# Reading substitutions in a nanobody designed against a bacterial HPt domain

The starting design is a 125-residue nanobody modelled against the helical surface of a bacterial HPt domain-containing protein. Residues are numbered sequentially along each chain, without an antibody numbering scheme.

Target sequence: MASLSSEPRITAPALDRPIDLVHLSRVAFGDRALEREVLGLFMRQSAIQLDRLKGARTAQTFGVAAHTLKGSALGIGAQHVAIIAAEAEALAGQHDTAEAFEVLARLEARVAESHLYISQLLAGGH

Starting nanobody: QVQLQESGGGLVQPGGSLRLSCAASGFTVRYAAIGWFRQAPGKEREFVAASSSLGGITNYADSVKGRFTISTDNAKNTVYLQMNSLNSGDTAVYYCAANFLSADASPNEEAYDYWGQGTQVTVSS

Co-folded model of the target and the binder:
Amino acid sequence: MASLSSEPRITAPALDRPIDLVHLSRVAFGDRALEREVLGLFMRQSAIQLDRLKGARTAQTFGVAAHTLKGSALGIGAQHVAIIAAEAEALAGQHDTAEAFEVLARLEARVAESHLYISQLLAGGH
Amino acid sequence: QVQLQESGGGLVQPGGSLRLSCAASGFTVRYAAIGWFRQAPGKEREFVAASSSLGGITNYADSVKGRFTISTDNAKNTVYLQMNSLNSGDTAVYYCAANFLSADASPNEEAYDYWGQGTQVTVSS
Repeated sequence: MASLSSEPRITAPALDRPIDLVHLSRVAFGDRALEREVLGLFMRQSAIQLDRLKGARTAQTFGVAAHTLKGSALGIGAQHVAIIAAEAEALAGQHDTAEAFEVLARLEARVAESHLYISQLLAGGH
Repeated sequence: QVQLQESGGGLVQPGGSLRLSCAASGFTVRYAAIGWFRQAPGKEREFVAASSSLGGITNYADSVKGRFTISTDNAKNTVYLQMNSLNSGDTAVYYCAANFLSADASPNEEAYDYWGQGTQVTVSS
């Protein structure tokens, strides 16, 4: 009689997918309608926050937008976006610098990648 | 389309109570932080309370702690603000606002992208 009280931690596979589908399923409790809603919310949120980052005139505005995007990305399993959003958050005090602009360019590319992937996922359902 | 609709405002005597509702459509409140803000005439809009089901967290402005309670009914897709022991300083238009996929209950109105049109609360004798 064996009792399994904990799951092994999976840390080795680096998934190249823009969205961790196992994580997404967990957040949505395996419900496909909820998965679609969560994906749609992320597309809206990431577009809004990316625009805010690009137009930010203060460290506070930049920092809030980066933090929000990081949190949303982590919440749905958008790991590539979350990593770059965390870099942007760390640069809030330097938001009007070449370093910040370079990070934003990388962030925009990862957001676009995630949007394309999400669009493909959503097109597969009725 | 995303919409937030506040209701439940009105005229109440000091010491009285009201419950405001924020009914959401176009998204599930479970996956958003919902904040309440208020604006009195001639004053800037100020934070009242916020909650996030994702984060399991609530946050209250000091001026309302112990008197106001925020709660969520996911089945009705509605967030409530129960306001007790009202006084004249609580007279304002109350707005609900949403921040998608947030685990924070941020007091910063810049964190909220979608806003309702507001409901008037008036506390007078």

The nanobody sits on the target through CDR1 and CDR3. In CDR1, T28 hydrogen-bonds to target E37, R30 rests on target F29, and Y31 lies against target V27 and V38, with a hydrogen bond to the V27 backbone. In CDR3, F100 meets target L41 and R44, while L101 nestles among target L41, F42, S72 and I76. Polar contacts surround them, including a salt bridge from binder D113 to target R52.

All structures and effects here come from computation, not experiment. Each variant is built from, and compared with, the best design so far.

## 1. G26Q/Y112S

Which label fits G26Q/Y112S: beneficial, detrimental or neutral?

Prediction: Strongly detrimental. The variant has no reliable modelled placement on the target. Beforehand, binder G26 in CDR1 only grazes target R44, and Y112 in CDR3 makes no consistent contact, so lost contacts explain little. Either residue may help shape its loop. The starting design stays.

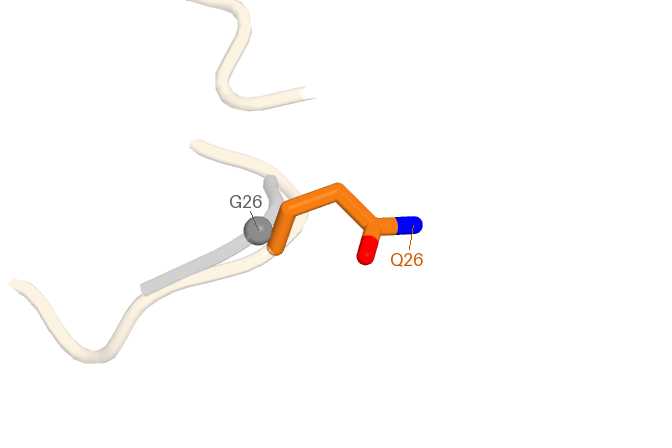
G26Q is overlaid on the earlier pose with no target residue close enough to draw; close-ups show old side chains in gray, new ones in orange and target residues in blue. Throughout, dashed lines are the polar contacts of just the one model drawn; some don't hold up in repeat predictions, and the text doesn't count them.

## 2. Y31F/F100L

Is Y31F/F100L affinity-enhancing, affinity-reducing or affinity-neutral?

Prediction: Affinity-enhancing. Without its hydroxyl, binder residue 31 gives up the hydrogen bond to target V27 and settles against L34, V38 and L41, a nonpolar patch that plausibly suits phenylalanine. Binder L100 keeps target L41 but loses R44 and the backbone hydrogen bonds to Q45 and S72. In CDR2, L54 gains contact with target G75, while binder T28 and D113 lose hydrogen bonds. Both substitutions are carried forward, though their contributions cannot be separated.

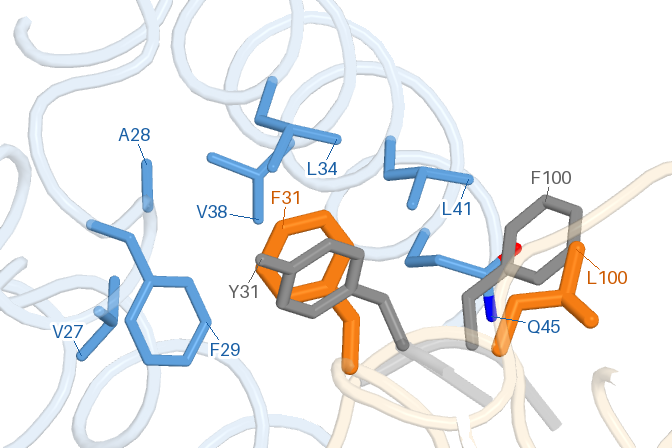
Y31F/F100L is shown with target V27, L34, V38, L41 and Q45.

## 3. L101F/D113E

What happens to affinity when L101F/D113E is introduced?

Prediction: Affinity falls. Binder F101 keeps the leucine's contacts and adds target V38 and G75. The longer E113, however, loses the salt bridge to target R52 and only brushes I48. The missing bridge or crowding by the ring could be responsible, and the pair is dropped.

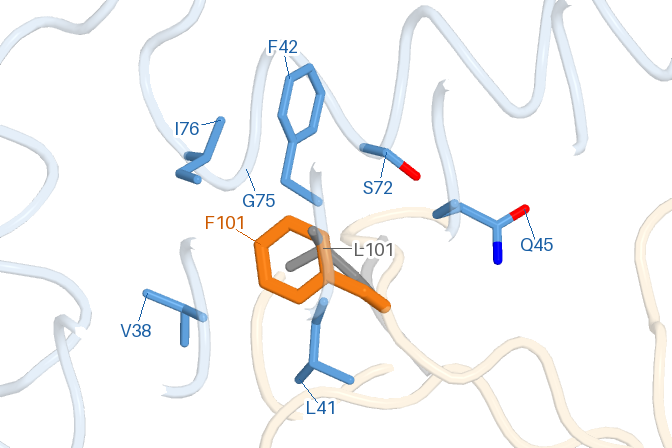
L101F is shown with target V38, L41, F42, S72, G75 and I76.

## 4. L101Q/A111L

Is L101Q/A111L expected to increase affinity?

Prediction: No; a large decrease is expected, and the model finds no dependable pose. Glutamine puts a polar amide where binder L101 meets target L41, F42 and I76. Leucine adds bulk where binder A111, also in CDR3, hardly reaches target V64 and T68. This pair alone cannot show which matters, and neither is kept.

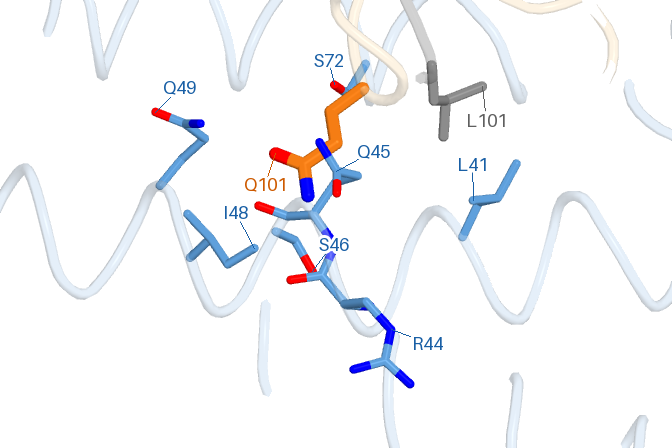
L101Q is overlaid on the earlier pose, near target L41, R44, Q45 and S72.

## 5. N99K/A111S

Would you call N99K/A111S beneficial, detrimental or neutral?

Prediction: Strongly detrimental. In CDR3, N99 only skims target Q45 and T68, whereas K99 lies against T68 and hydrogen-bonds to it. Binder S111 has no lasting contact. Three hydrogen bonds appear elsewhere, but binder D104 loses its bond to target H67, and binder L54 leaves target G75. These mixed changes do not readily explain so large a drop. The variant is discarded.

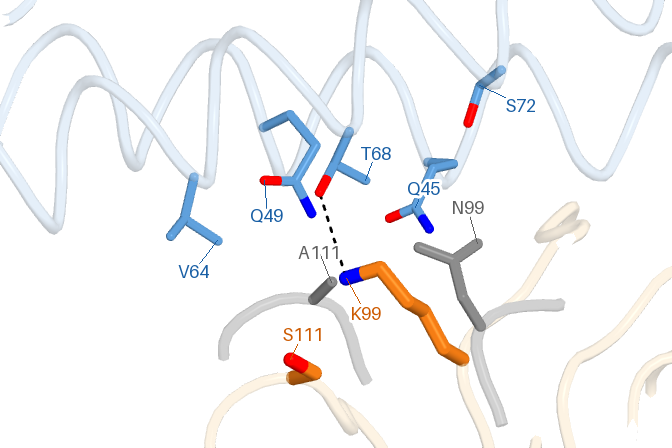
N99K/A111S is shown with target Q45, V64 and T68.

## 6. T28S/A111P

How would you categorise T28S/A111P: affinity-enhancing, affinity-reducing or affinity-neutral?

Prediction: Affinity-reducing. Binder S28 forms side-chain and backbone hydrogen bonds to target E37, which T28 scarcely reaches at this stage, and P111 rests on target V64. Both look like gains, so the contacts do not account for the result. Proline may constrain CDR3 unfavorably. Neither substitution is retained.

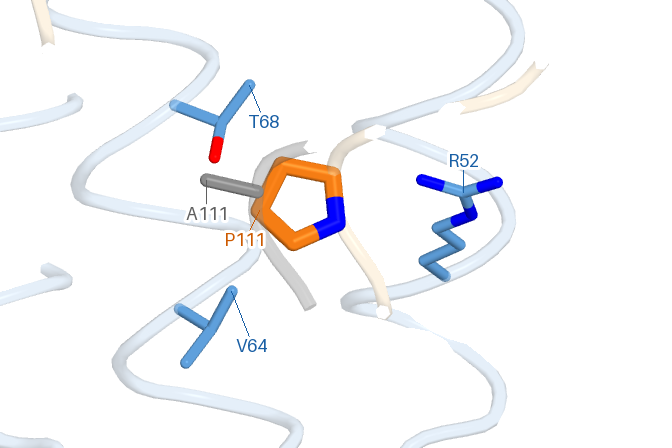
A111P is shown with target R52, V64 and T68.

## 7. L101Q

How does affinity respond to L101Q alone?

Prediction: Affinity falls sharply, again with no trustworthy pose. This substitution is therefore enough to produce the kind of loss seen in variant 4, which leaves A111L unjudged. The pocket formed by target L41, F42 and I76 is hydrophobic, and a buried amide would probably shed water without finding enough hydrogen-bond partners. Leucine stays.

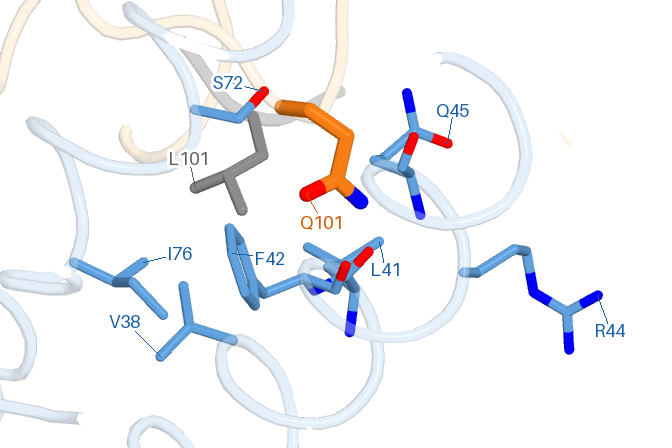
L101Q is overlaid on the earlier pose, among target V38, L41, F42, S72 and I76.

## 8. F31Y/A103L

Should F31Y/A103L be expected to raise affinity?

Prediction: No; a large decrease is expected. Binder Y31 regains its hydrogen bond to the target V27 backbone but loses L34. In CDR3, L103 reaches target L74 and G75, but the alanine's backbone-to-backbone hydrogen bond with target G71 disappears. The larger side chain may push the loop off the helix, although the tyrosine could share the blame. Both are rejected.

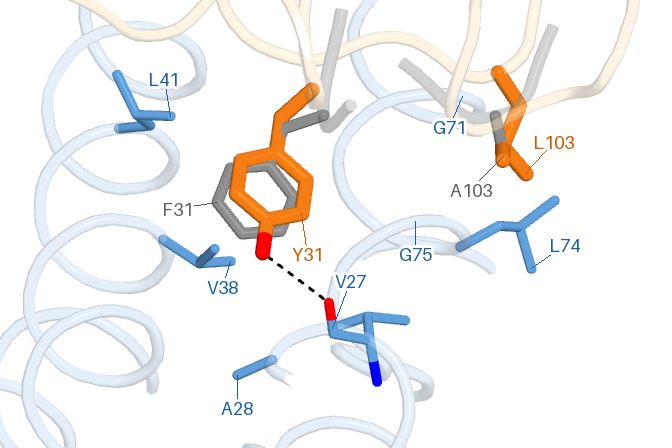
F31Y/A103L is shown with target V27, V38, L41, G71, L74 and G75.

## 9. S102G

Choose a label for S102G: beneficial, detrimental or neutral.

Prediction: Beneficial. Binder S102 in CDR3 only grazes target G71 and S72, and glycine makes no stable contact. The gains lie elsewhere: binder L100 now leans on target R44, binder T28 meets target E37, and binder R30 moves from target F29 to L34. Glycine may permit a backbone shape that seats the loops better. S102G is carried forward.

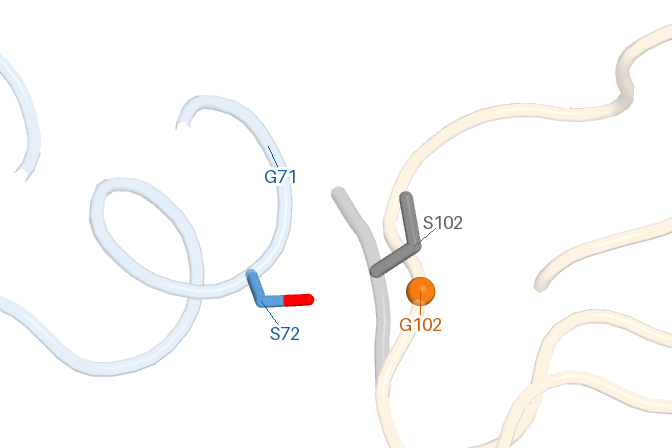
S102G is shown with target G71 and S72.

## 10. L100R

Categorise L100R: affinity-enhancing, affinity-reducing or affinity-neutral.

Prediction: Affinity-reducing. Binder L100 lies against target L41 and R44. Arginine keeps L41 but brings its positive guanidinium group close to that of R44, a placement likely to be repulsive. CDR3 gains some packing elsewhere, while CDR1 loses some and binder E110 loses its backbone hydrogen bond to target R52. Leucine is retained.

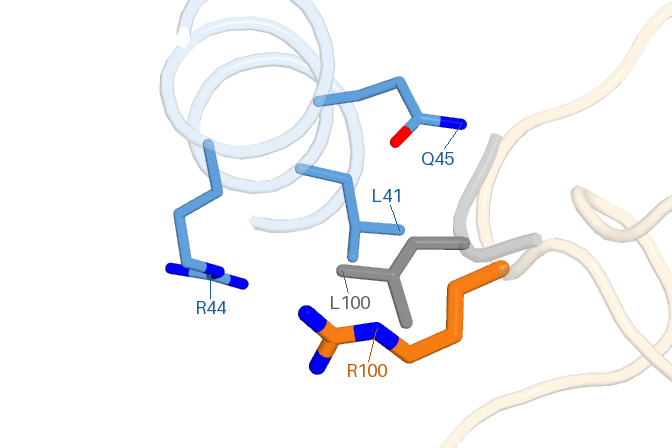
L100R is shown with target L41, R44 and Q45.

## 11. F31L/L100P

What does F31L/L100P do to affinity?

Prediction: Affinity falls steeply. Binder F31 spans target V27, L34, V38 and L41, whereas the smaller leucine reaches only V38. Binder P100 trades target L41 and R44 for Q45, and its ring restricts the backbone beside L101. Thinner coverage of the hydrophobic surface is a plausible cause, with both substitutions implicated. Neither is kept.

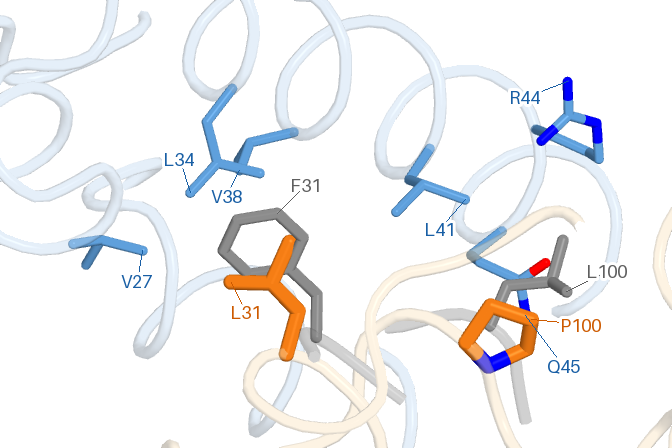
F31L/L100P is shown with target V27, L34, V38, L41, R44 and Q45.

## 12. G55A/A111Y

Is an increase in affinity expected from G55A/A111Y?

Prediction: Yes, an increase is expected. Binder residue 55 in CDR2 has no consistent contact before or after. Y111 lies across target V64, H67 and T68, a surface the alanine hardly reaches, and the binder L101 backbone gains a hydrogen bond to target Q45. The broad ring offers the more visible explanation, but an indirect effect of A55 remains possible. Both are carried forward.

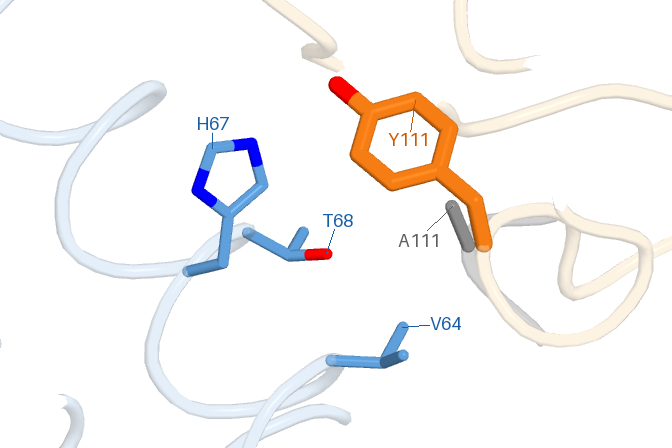
A111Y is shown with target V64, H67 and T68.

## 13. L100K

Is L100K beneficial, detrimental or neutral?

Prediction: Neutral. Binder L100 now rests on target R44, whereas lysine lies against L41. Binder F31 loses target L41, and two hydrogen bonds to target Q45 disappear, with little net effect. Positive charge alone thus cannot explain the arginine result; the flexible lysine may keep its charge clear of R44. The best design so far is unchanged.

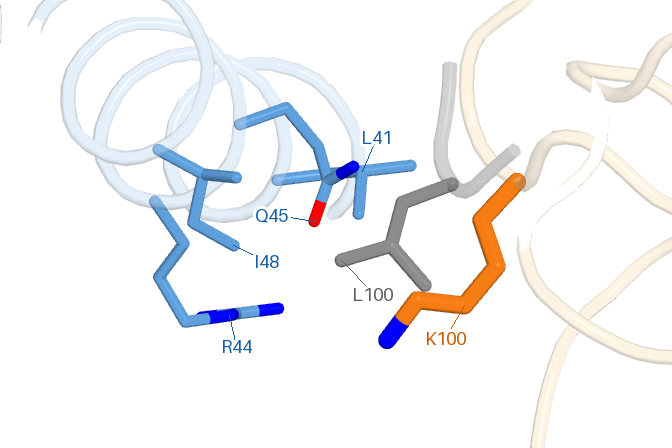
L100K is shown with target L41, R44, Q45 and I48.

## 14. I57T/L101I

Which category suits I57T/L101I: affinity-enhancing, affinity-reducing or affinity-neutral?

Prediction: Affinity-enhancing. Binder residue 57 in CDR2 has no regular target contact in either form. I101 keeps target L41, F42, S72 and I76 and both backbone hydrogen bonds, losing only the packing against Q45. Binder F27 takes over from F31 on target L41, binder T28 gains a backbone hydrogen bond to target E37, and binder Y111 loses target H67. Isoleucine preserves the nonpolar filling and may fit it better, though its effect is not isolated. Both substitutions are carried forward.

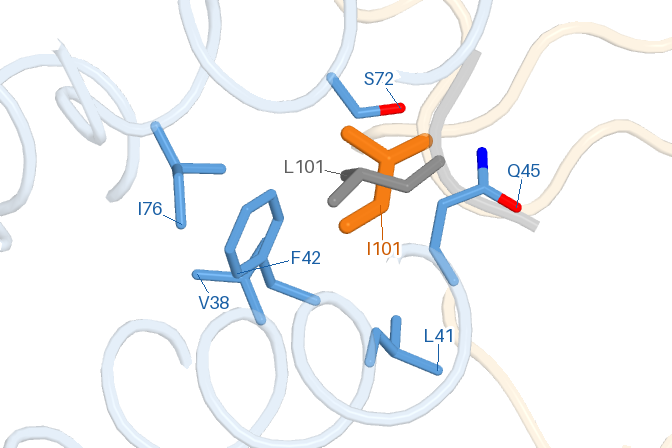
L101I is shown with target V38, L41, F42, Q45, S72 and I76.

## 15. G26F/L100W

What happens to affinity with G26F/L100W?

Prediction: Affinity falls sharply. Binder F26 only brushes target L41, offering no more contact than glycine. W100 adds target L41 to the leucine's contact with R44. Further along CDR3, D104 loses packing on target H67, and Y111 shifts from target V64 to H67. The two large rings may disturb how the loops sit, but the contacts give no clear cause. The pair is dropped.

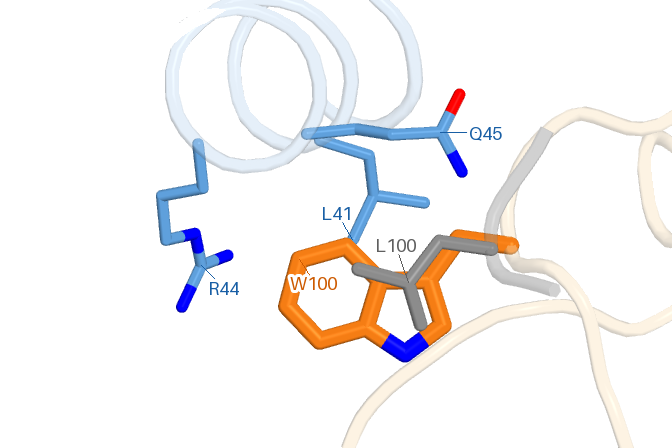
L100W is shown with target L41, R44 and Q45.

## 16. E110M/Y111K

Is E110M/Y111K expected to improve affinity?

Prediction: No; a large decrease is expected. Binder M110 keeps the backbone hydrogen bond to target R52 and lies against Q60, T61 and V64, but loses the glutamate's hydrogen bonds to Q60 and T61. Binder K111 touches target V64 and H67, while binder D104 loses packing on H67. The pair removes a carboxylate and adds a positive charge, which may suit this region near target R52 poorly. Neither is adopted.

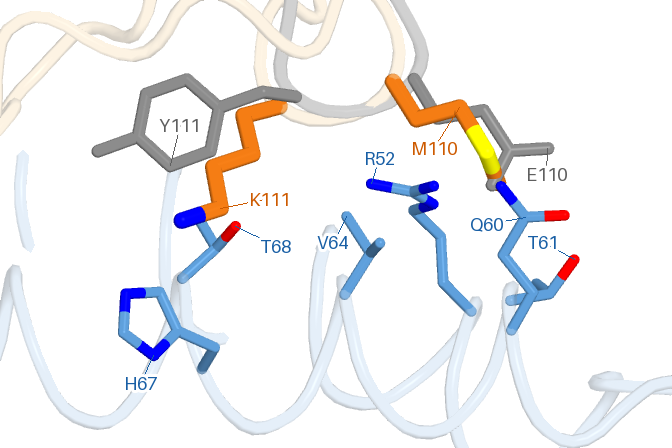
E110M/Y111K is shown with target R52, Q60, T61, V64 and H67.

## 17. T28I/L54M

Which label describes T28I/L54M: beneficial, detrimental or neutral?

Prediction: Neutral. Binder I28 extends its contact from target E37 to L34, V38 and L41 but loses the backbone hydrogen bond to E37, so the changes may offset each other. Binder M54 rests on target G75 just as leucine does. The best design so far stands.

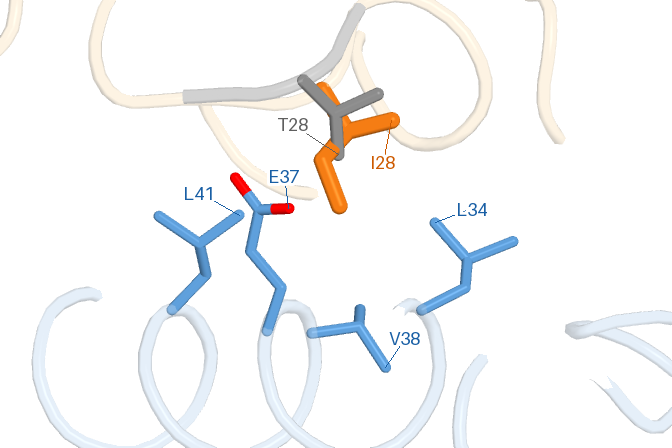
T28I is shown with target L34, E37, V38 and L41.

## The resulting design

Variant 14 is the best overall, carrying Y31F/G55A/I57T/F100L/L101I/S102G/A111Y. Its predicted binding is far better than that of the starting design, and its interface is modelled with confidence.

Final nanobody: QVQLQESGGGLVQPGGSLRLSCAASGFTVRFAAIGWFRQAPGKEREFVAASSSLAGTTNYADSVKGRFTISTDNAKNTVYLQMNSLNSGDTAVYYCAANLIGADASPNEEYYDYWGQGTQVTVSS

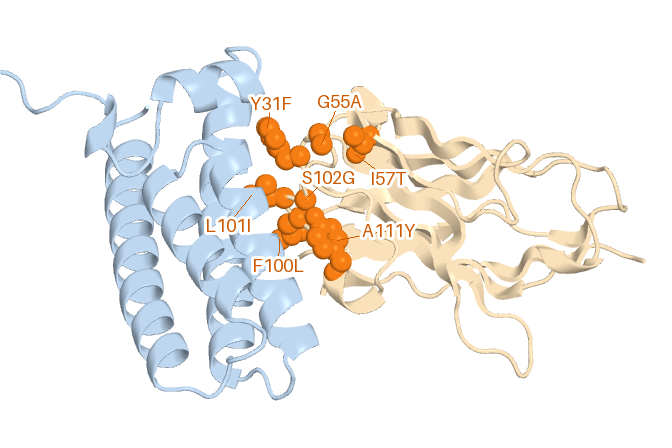
The final complex is shown with the target in pale blue, the binder in pale orange and the side chains that differ from the start as orange spheres.

## What this target wants from a binder

The predictions favor two hydrophobic anchors: isoleucine or leucine at binder position 101, against target L41, F42 and I76, and phenylalanine at binder position 31, over target V27, A28, L34 and V38. Beside the first, they favor glycine at 102 and leucine at 100, where lysine is also tolerated. Tyrosine at 111, against target V64, belongs to a favorable pair.

Around these anchors, the preferred design keeps polar partners: binder N99 with target Q45, binder D104 with target H67, binder E110 with target Q60 and T61, and binder D113 with target Q49 and R52.

The clearest things to avoid are glutamine at binder position 101 and arginine at 100. Replacing binder G26, N99, A103, E110 or D113 also looks risky, though that evidence comes only from paired substitutions. Added contacts alone are a poor guide, since several variants gain them and are still predicted to bind more weakly.